Design review of a minibinder against a Lokiarchaeota TrmB domain protein

The target is a transcription regulator TrmB C-terminal domain-containing protein from a Candidatus Lokiarchaeota archaeon. The site spans a long helix near its N-terminus and a patch of shorter helices and loops farther along the chain. All structures and binding outcomes here are computed, not measured.

Target sequence: MVRIIPTTNDEITKLKEKINSLEEEMIFLKEDLEAADDEVEELETRLRSLEQGNAHYYPRKEVIQKLYEAIQTAQHNIILTAPSIQDIGVLFLFEISANVNIKVACNIESGNSSDQEILDELQGFDNITFRLYDGNDRFCALIDGEKLLFGACGSKKDQILLVQTTDPNHIKIFNTLVMEAWLRGKKL

Starting binder, with 94 residues and three helices: SLSKEEKEINEIKMKIIKKLIKILEKEYKELAKAGIPSAELLKEIVKLYPKLFFLILMNQDDDDDDPEVEAYMKEIWHEALKAMIEARYVEKNS

Co-folded model of the target and the binder:
């Protein structure tokens, strides 16, 4: 590989052909992915039409996925709480735009090398701030002050009572619970 | 928990996403060799890693923690982080 940019017609044309070939393959794969996504969505819709009970209780994995999807919509700020920094780690916060201010309250065990690794890596991002909250009792995301997910952890780890809302009146009612972990959290 | 059909579709999605990551990495390497690295391609790669991660997570049975699967999920996390750090450096230096 030469250190300088290709300068001949042949070299430029060959690079363009390589890039075009890769992009054509990607288009085909993206279409296949979209078709698979549509198929899952249809299955979920059919399953939802067959449900007969209250579905406000969710497994931990589903709550984390819903949190991940919700925080992708943030434009300005996120107030985020989870029982452990391990729960925070799987949200891929470093993917979110640096323009979004992220405040995180979670439990972080100083003697746990895995917890410290995640903390060290995420603290490298200027837009992410951590506070220690060791209640281990909730999942919360308040996004731009206008979208709320609040998950109360039950007596079983896969029994989370989840509320999702964009209604300002609902958010006002939950505000104290939403902000408690951050406001009472210890600065690191 | 997921039905067998849902798990099978998720396996297909995982294969597609792995191929997309490989193709994007190849395209990035070709541009980087030509002296024109692309932060945008790196960020596309970063967006695919969480999708792969969650497909693997959702397909796991709750009572069957396979150490190889857990190690692979950690690898995905670190690869996503590495790609994002590189994207920041490419943006800063362009």
């Amino acid at each position: 590989m030469v250190r300088i940019i290709p300068t001949t017609n042949d070299e430029i044309t060959k690079l363009k052909e390589k890039i075009n070939s890769l992009e054509e393959e990607m288009i085909f794969l993206k279409e296949d992915l979209e078709a698979a996504d549509d198929e899952v969505e249809e299955l979920e819709t059919r399953l939802r039409s067959l449900e007969q009970g209250n579905a406000h209780y969710y497994p931990r994995k589903e709550v984390i996925q819903k949190l991940y999807e919700a925080i992708q919509t943030a434009q300005h700020n996120i107030i985020l709480t989870a029982p452990s920094i391990q729960d925070i780690g799987v949200l891929f916060l470093f993917e979110i735009s640096a323009n979004v201010n992220i405040k995180v309250a979670c439990n972080i065990e100083s003697g746990n090398s895995s917890d410290q690794e995640i903390l060290d890596e995420l603290q490298g991002f200027d837009n992410i701030t951590f506070r220690l909250y060791d209640g281990n009792d909730r999942f919360c995301a308040l996004i731009d002050g206008e979208k709320l997910l609040f998950g109360a952890c039950g007596s079983k780890k896969d029994q989370i009572l989840l509320v999702q809302t964009t209604d300002p009146n609902h958010i006002k009612i939950f505000n104290t619970l939403v902000m408690e972990a951050w406001l009472r959290g210890k600065k690191l | 928990s997921l039905s067998k059909e849902e798990k099978e579709i998720n396996e297909i999605k995982m294969k597609i996403i792995k191929k997309l990551i490989k193709i994007l990495e190849k395209e990035y390497k070709e541009l980087a060799k030509a002296g024109i690295p692309s932060a945008e391609l790196l960020k596309e790669i970063v967006k695919l890693y969480p999708k792969l991660f969650f497909l693997i997570l959702m397909n796991q049975d709750d009572d069957d923690d396979d150490p190889e699967v857990e190690a692979y999920m950690k690898e995905i996390w670190h690869e996503a982080l590495k790609a994002m750090i590189e994207a920041r450096y490419v943006e800063k230096n362009s």

Each mutant is built on and compared with the current lead, initially the starting binder. Mutations are always in the binder.

The first mutant is I9→R + M84→W. In helix 1, I9 rests on target A36, E39 and V40; in helix 3, M84 rests on target F94. The predicted classification is strongly affinity-reducing. The arginine shifts to target V40 and L43, while the tryptophan hydrogen-bonds to the F94 backbone. Binder E5 and K26 lose contacts, suggesting that helix 1 sits differently.

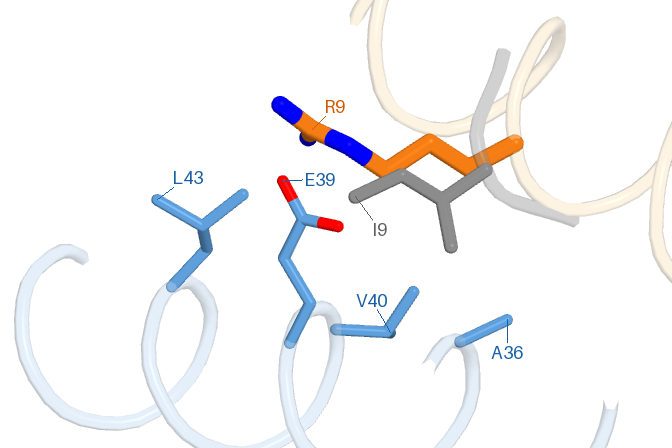
I9→R beside target A36, E39, V40 and L43, with the old side chain gray, the new one orange and the target blue. Only one of the repeated predictions is pictured each time, with dashes for its possible hydrogen bonds; the description keeps to bonds found in a majority of the models.

In N10→W + F54→V + D62→Q, N10 starts out grazing target V40, F54 lies against target I64, Q65, Y68 and F92, and D62 pairs with target K61. Predicted affinity falls sharply. The tryptophan packs on V40, but the salt bridge disappears and the valine reaches only Q65. Valine may be too short for this largely nonpolar patch.

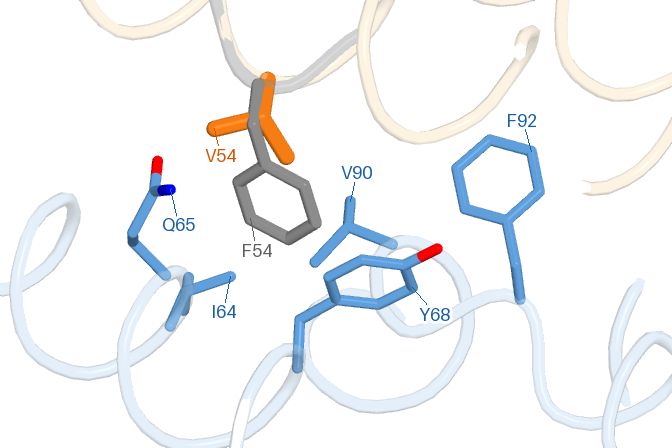
F54→V with target I64, Q65, Y68, V90 and F92.

K13→T + I16→Y replaces a lysine that runs along target L33, A36 and V40 and pairs with D37, and an isoleucine touching target L29, D32 and L33. The binder is expected to bind far worse. No reliable pose emerges, so contacts cannot explain the result.

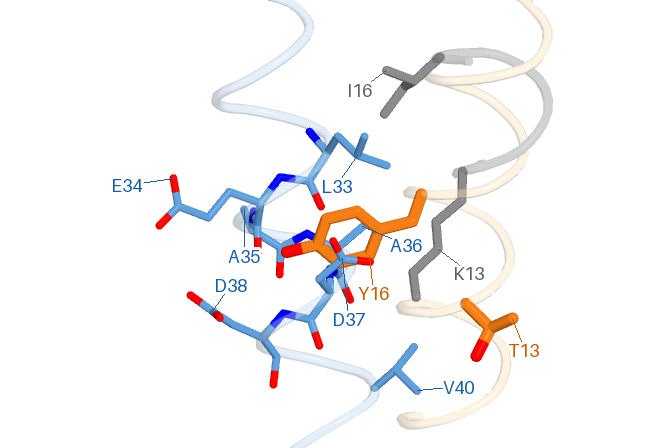
K13→T + I16→Y, laid onto the earlier design's pose, near target L33, A36, D37 and V40.

Next is P50→A + W77→R. P50, in helix 2, touches target Y68 and F92; W77 touches target F92, F94 and E121 and hydrogen-bonds to the G89 backbone. The mutant is predicted to enhance affinity and becomes the current lead. Alanine keeps the proline's contacts and may steady the helix. Arginine retains the hydrogen bond and adds a salt bridge to E121. Elsewhere, binder E44 and K51 pair with target K30 and D37, respectively.

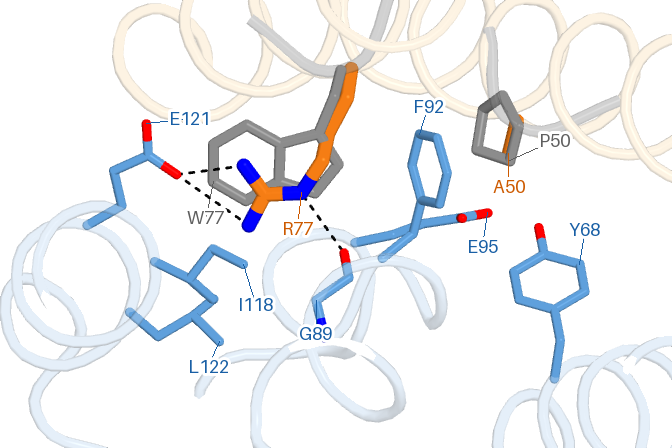
P50→A + W77→R with target Y68, G89, F92 and E121.

I9→E + E44→A + A50→K alters the contacts with target A36, E39 and V40, the bridge to target K30, and the packing on target Y68 and F92, respectively. Modelled affinity drops. The lysine bonds with target Q72 and E95, but the alanine gives up the bridge for a contact with M26. The glutamate finds no stable partner, perhaps repelled by this acidic stretch of the target.

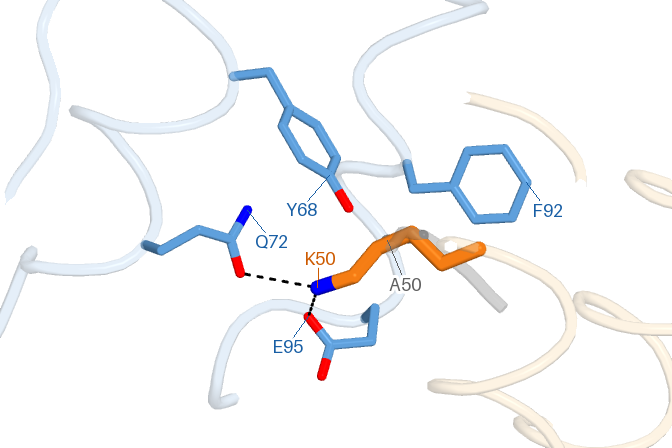
A50→K with target Y68, Q72, F92 and E95.

E27→Y + E44→K changes two glutamates, one against target I19 and close to E23, the other paired with target K30. This binder plausibly binds worse, by prediction. The tyrosine still touches I19, but the lysine makes no lasting contact. Reversing the charge opposite K30 is a likely cost.

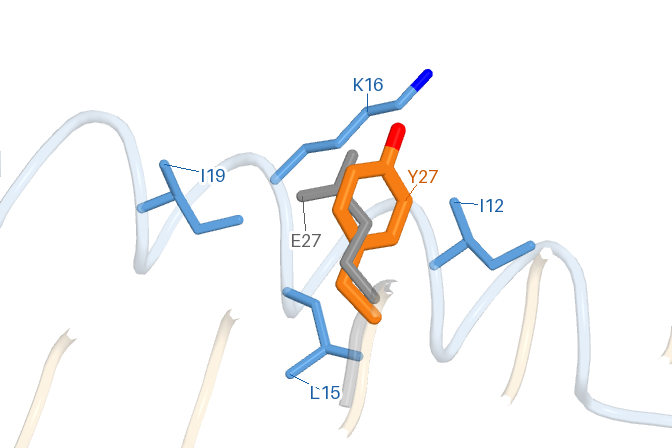
E27→Y, with the old binder laid onto the new pose, near target I12, L15, K16 and I19.

In F54→M + R77→W + I85→K, F54 covers the patch around target Y68, R77 bridges to target E121, and I85 only brushes target F125. The computed classification is affinity-enhancing, and all three mutations enter the current lead. The methionine keeps target I64, Q65 and Y68. The restored tryptophan packs among F92, F94, I118 and E121, while the lysine takes over the salt bridge. The gain may come from having aromatic packing and charge pairing together.

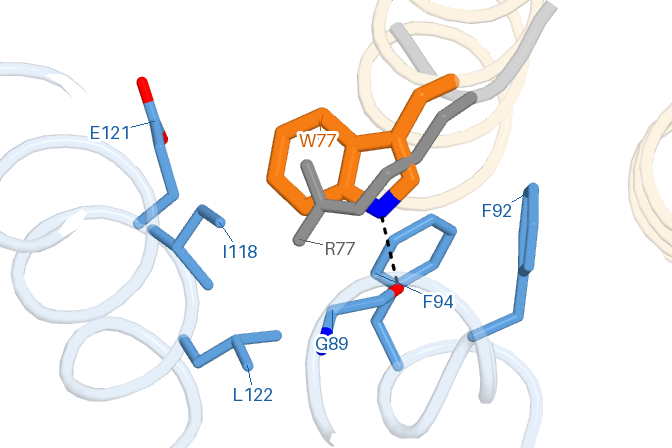
R77→W with target G89, F92, F94, I118, E121 and L122.

E27→I + M54→F revisits the glutamate on target I19 and the methionine on target I64, Q65 and Y68. Predicted affinity falls. The isoleucine moves to target L22, and the phenylalanine regains F92. Added contact does not explain a loss; flexible methionine may fit better, or the cost may lie at position 27.

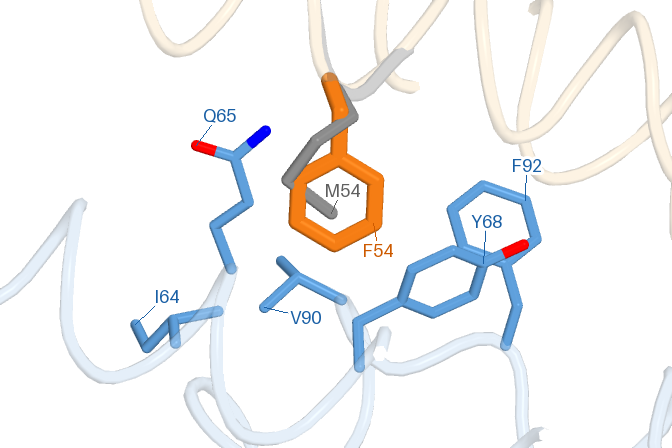
M54→F with target I64, Q65, Y68, V90 and F92.

With I16→E + L57→Y, the outgoing isoleucine touches target L29, D32 and L33, and the leucine makes a backbone hydrogen bond to target K61. The binder is expected to bind better, and this becomes the current lead. The tyrosine keeps that bond and packs against target K61, I64 and V90. The glutamate retains only L29 and approaches the like-charged D32, so the tyrosine is the likelier source of the gain, though it is not tested alone.

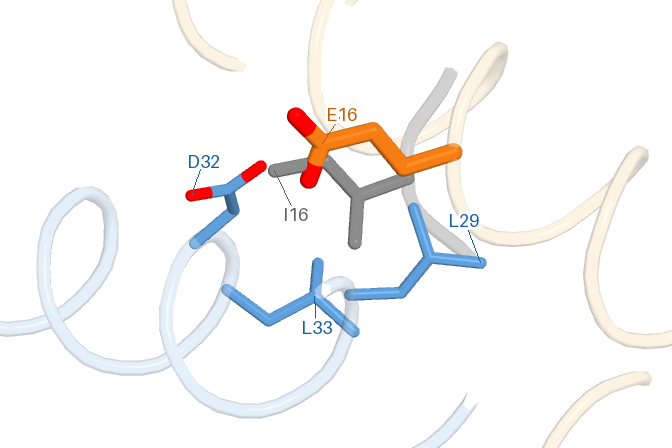
I16→E with target L29, D32 and L33.

L81→K + M84→N replaces a leucine on target F94, E121 and F125 and a methionine on target F94 and E95. The prediction is affinity-reducing. The lysine pairs with E121, but binder K85 loses that same bridge and W77 loses target I118. The asparagine hydrogen-bonds to the F94 backbone. Polar groups probably suit this aromatic surface less well than the nonpolar originals.

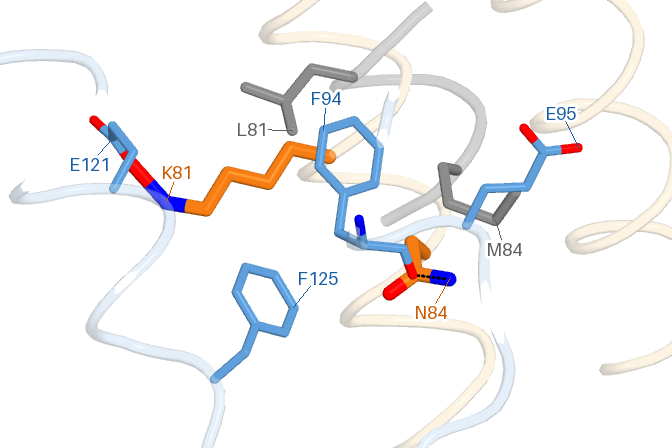
L81→K + M84→N with target F94, E95, E121 and F125.

In E30→D + A50→Q, E30 scarcely reaches target K18, while A50 sits on target Y68 and F92. Modelled affinity stays about where it was, and the current lead stands. The aspartate only grazes target R3. The glutamine adds a hydrogen bond to Y68, perhaps offset by contacts lost at binder I23 and M58.

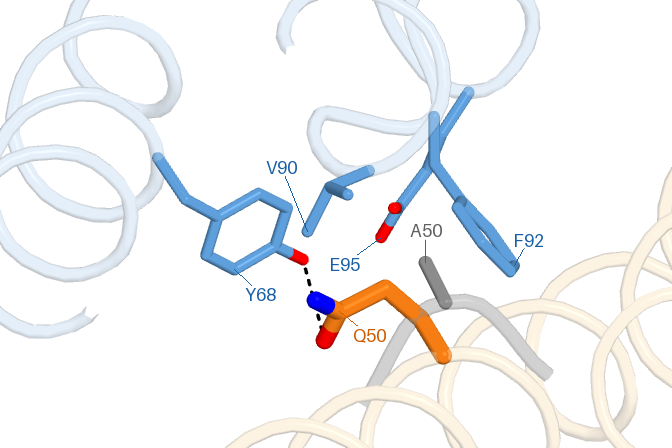
A50→Q with target Y68, V90, F92 and E95.

A34→V + D62→F changes an alanine skimming target I4 and P6 and a loop aspartate near target D158. Binding is expected to be much the same, and neither mutation is kept. The valine skims target L15, and the phenylalanine lies on K157 and D158. Both positions seem peripheral in this design.

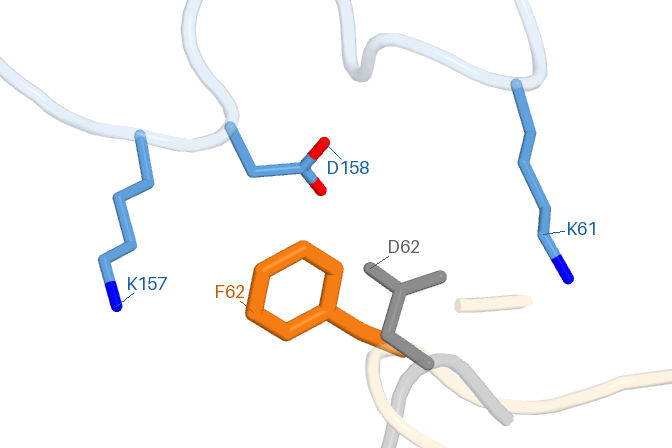
D62→F with target K61, K157 and D158.

K85→M + R88→S replaces the lysine paired with target E121 and an arginine that rests on target A98 and F125 and hydrogen-bonds to the I96 backbone. The computed effect is affinity-reducing. Neither replacement holds a steady contact, which probably loosens the end of helix 3.

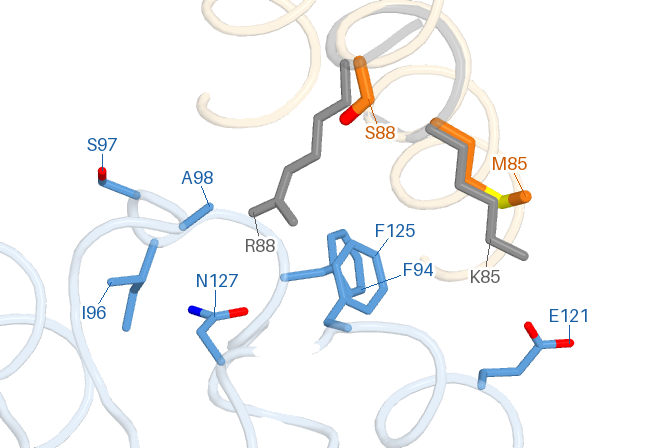
K85→M + R88→S with target I96, A98, E121 and F125.

In I23→K + Y49→F, I23 packs against target L22 and E25, and Y49 is at the fringe of target F92. Predicted affinity holds roughly level, so the current lead remains. The phenylalanine is just as marginal. The lysine trades packing for a salt bridge with E25, apparently an even exchange.

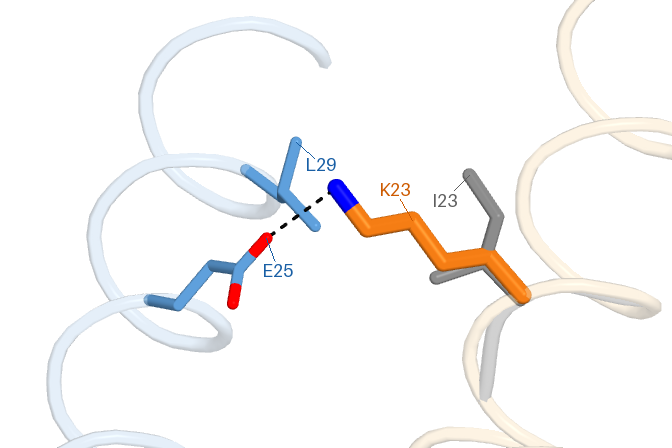
I23→K, with the old binder laid onto the new pose, near target E25 and L29.

F53→R + R88→Y changes the ring on target V90 and F92 and the arginine beside target I96, A98 and F125. The binder is expected to bind worse. R53 loses V90 and brings charge to a nonpolar surface. Y88 keeps the packing but not the backbone hydrogen bond, which serine also lacks, hinting that this bond matters.

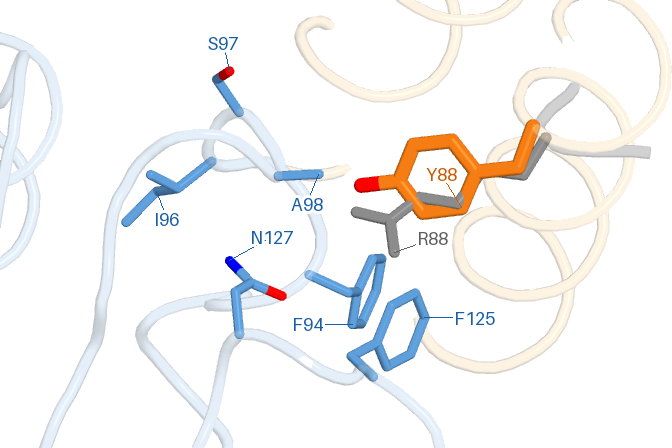
R88→Y with target I96, A98 and F125.

With I9→K + K13→V, the isoleucine on target E39 and V40 goes, as does the lysine on target L33, A36 and D37. The predicted classification is roughly affinity-neutral, and the mutant is not carried forward. K9 pairs with E39, perhaps making up for the lost D37 bridge, while V13 touches only A36. Neither original residue therefore seems indispensable.

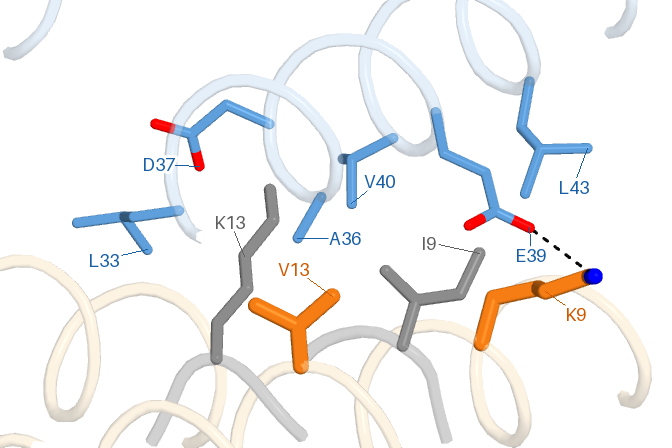
I9→K + K13→V with target L33, A36, D37, E39 and V40.

The best design overall is the starting binder with I16→E + P50→A + F54→M + L57→Y + I85→K, and with W77 restored. It is predicted to bind far better than the start, through a confidently modelled interface.

Final sequence: SLSKEEKEINEIKMKEIKKLIKILEKEYKELAKAGIPSAELLKEIVKLYAKLFMLIYMNQDDDDDDPEVEAYMKEIWHEALKAMKEARYVEKNS

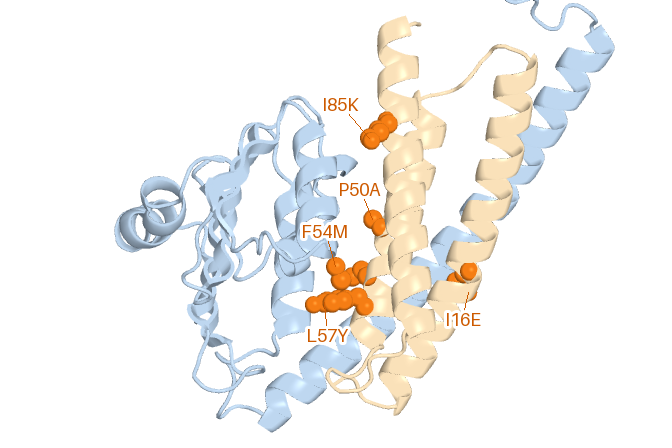
The whole final complex, with the target pale blue, the binder pale orange and side chains that differ from the start as orange spheres.

The predictions favor nonpolar coverage of the target's I64, Y68, V90, F92, F94 and F125, with polar anchors at the edges. On binder helix 2, that means alanine at 50 (glutamine appears tolerated), phenylalanine at 53, methionine at 54 and tyrosine at 57. On helix 3, it means tryptophan at 77, nonpolar L81 and M84, a lysine at 85 for target E121, and an arginine at 88 for the target I96 backbone. Helix 1 lies along the target's long helix through binder I17, L20 and L24, and seems suited by a lysine at 9 or 13 facing its acidic stretch.

The predictions disfavor mutants that shorten 54 to valine, put charge at 53 or 81, replace E27, E44, M84 or R88, or combine threonine at 13 with tyrosine at 16. Every mutation is tested alongside others, so these assignments are inferences. New hydrogen bonds and salt bridges often come without a predicted gain, so they are best added where the existing packing survives.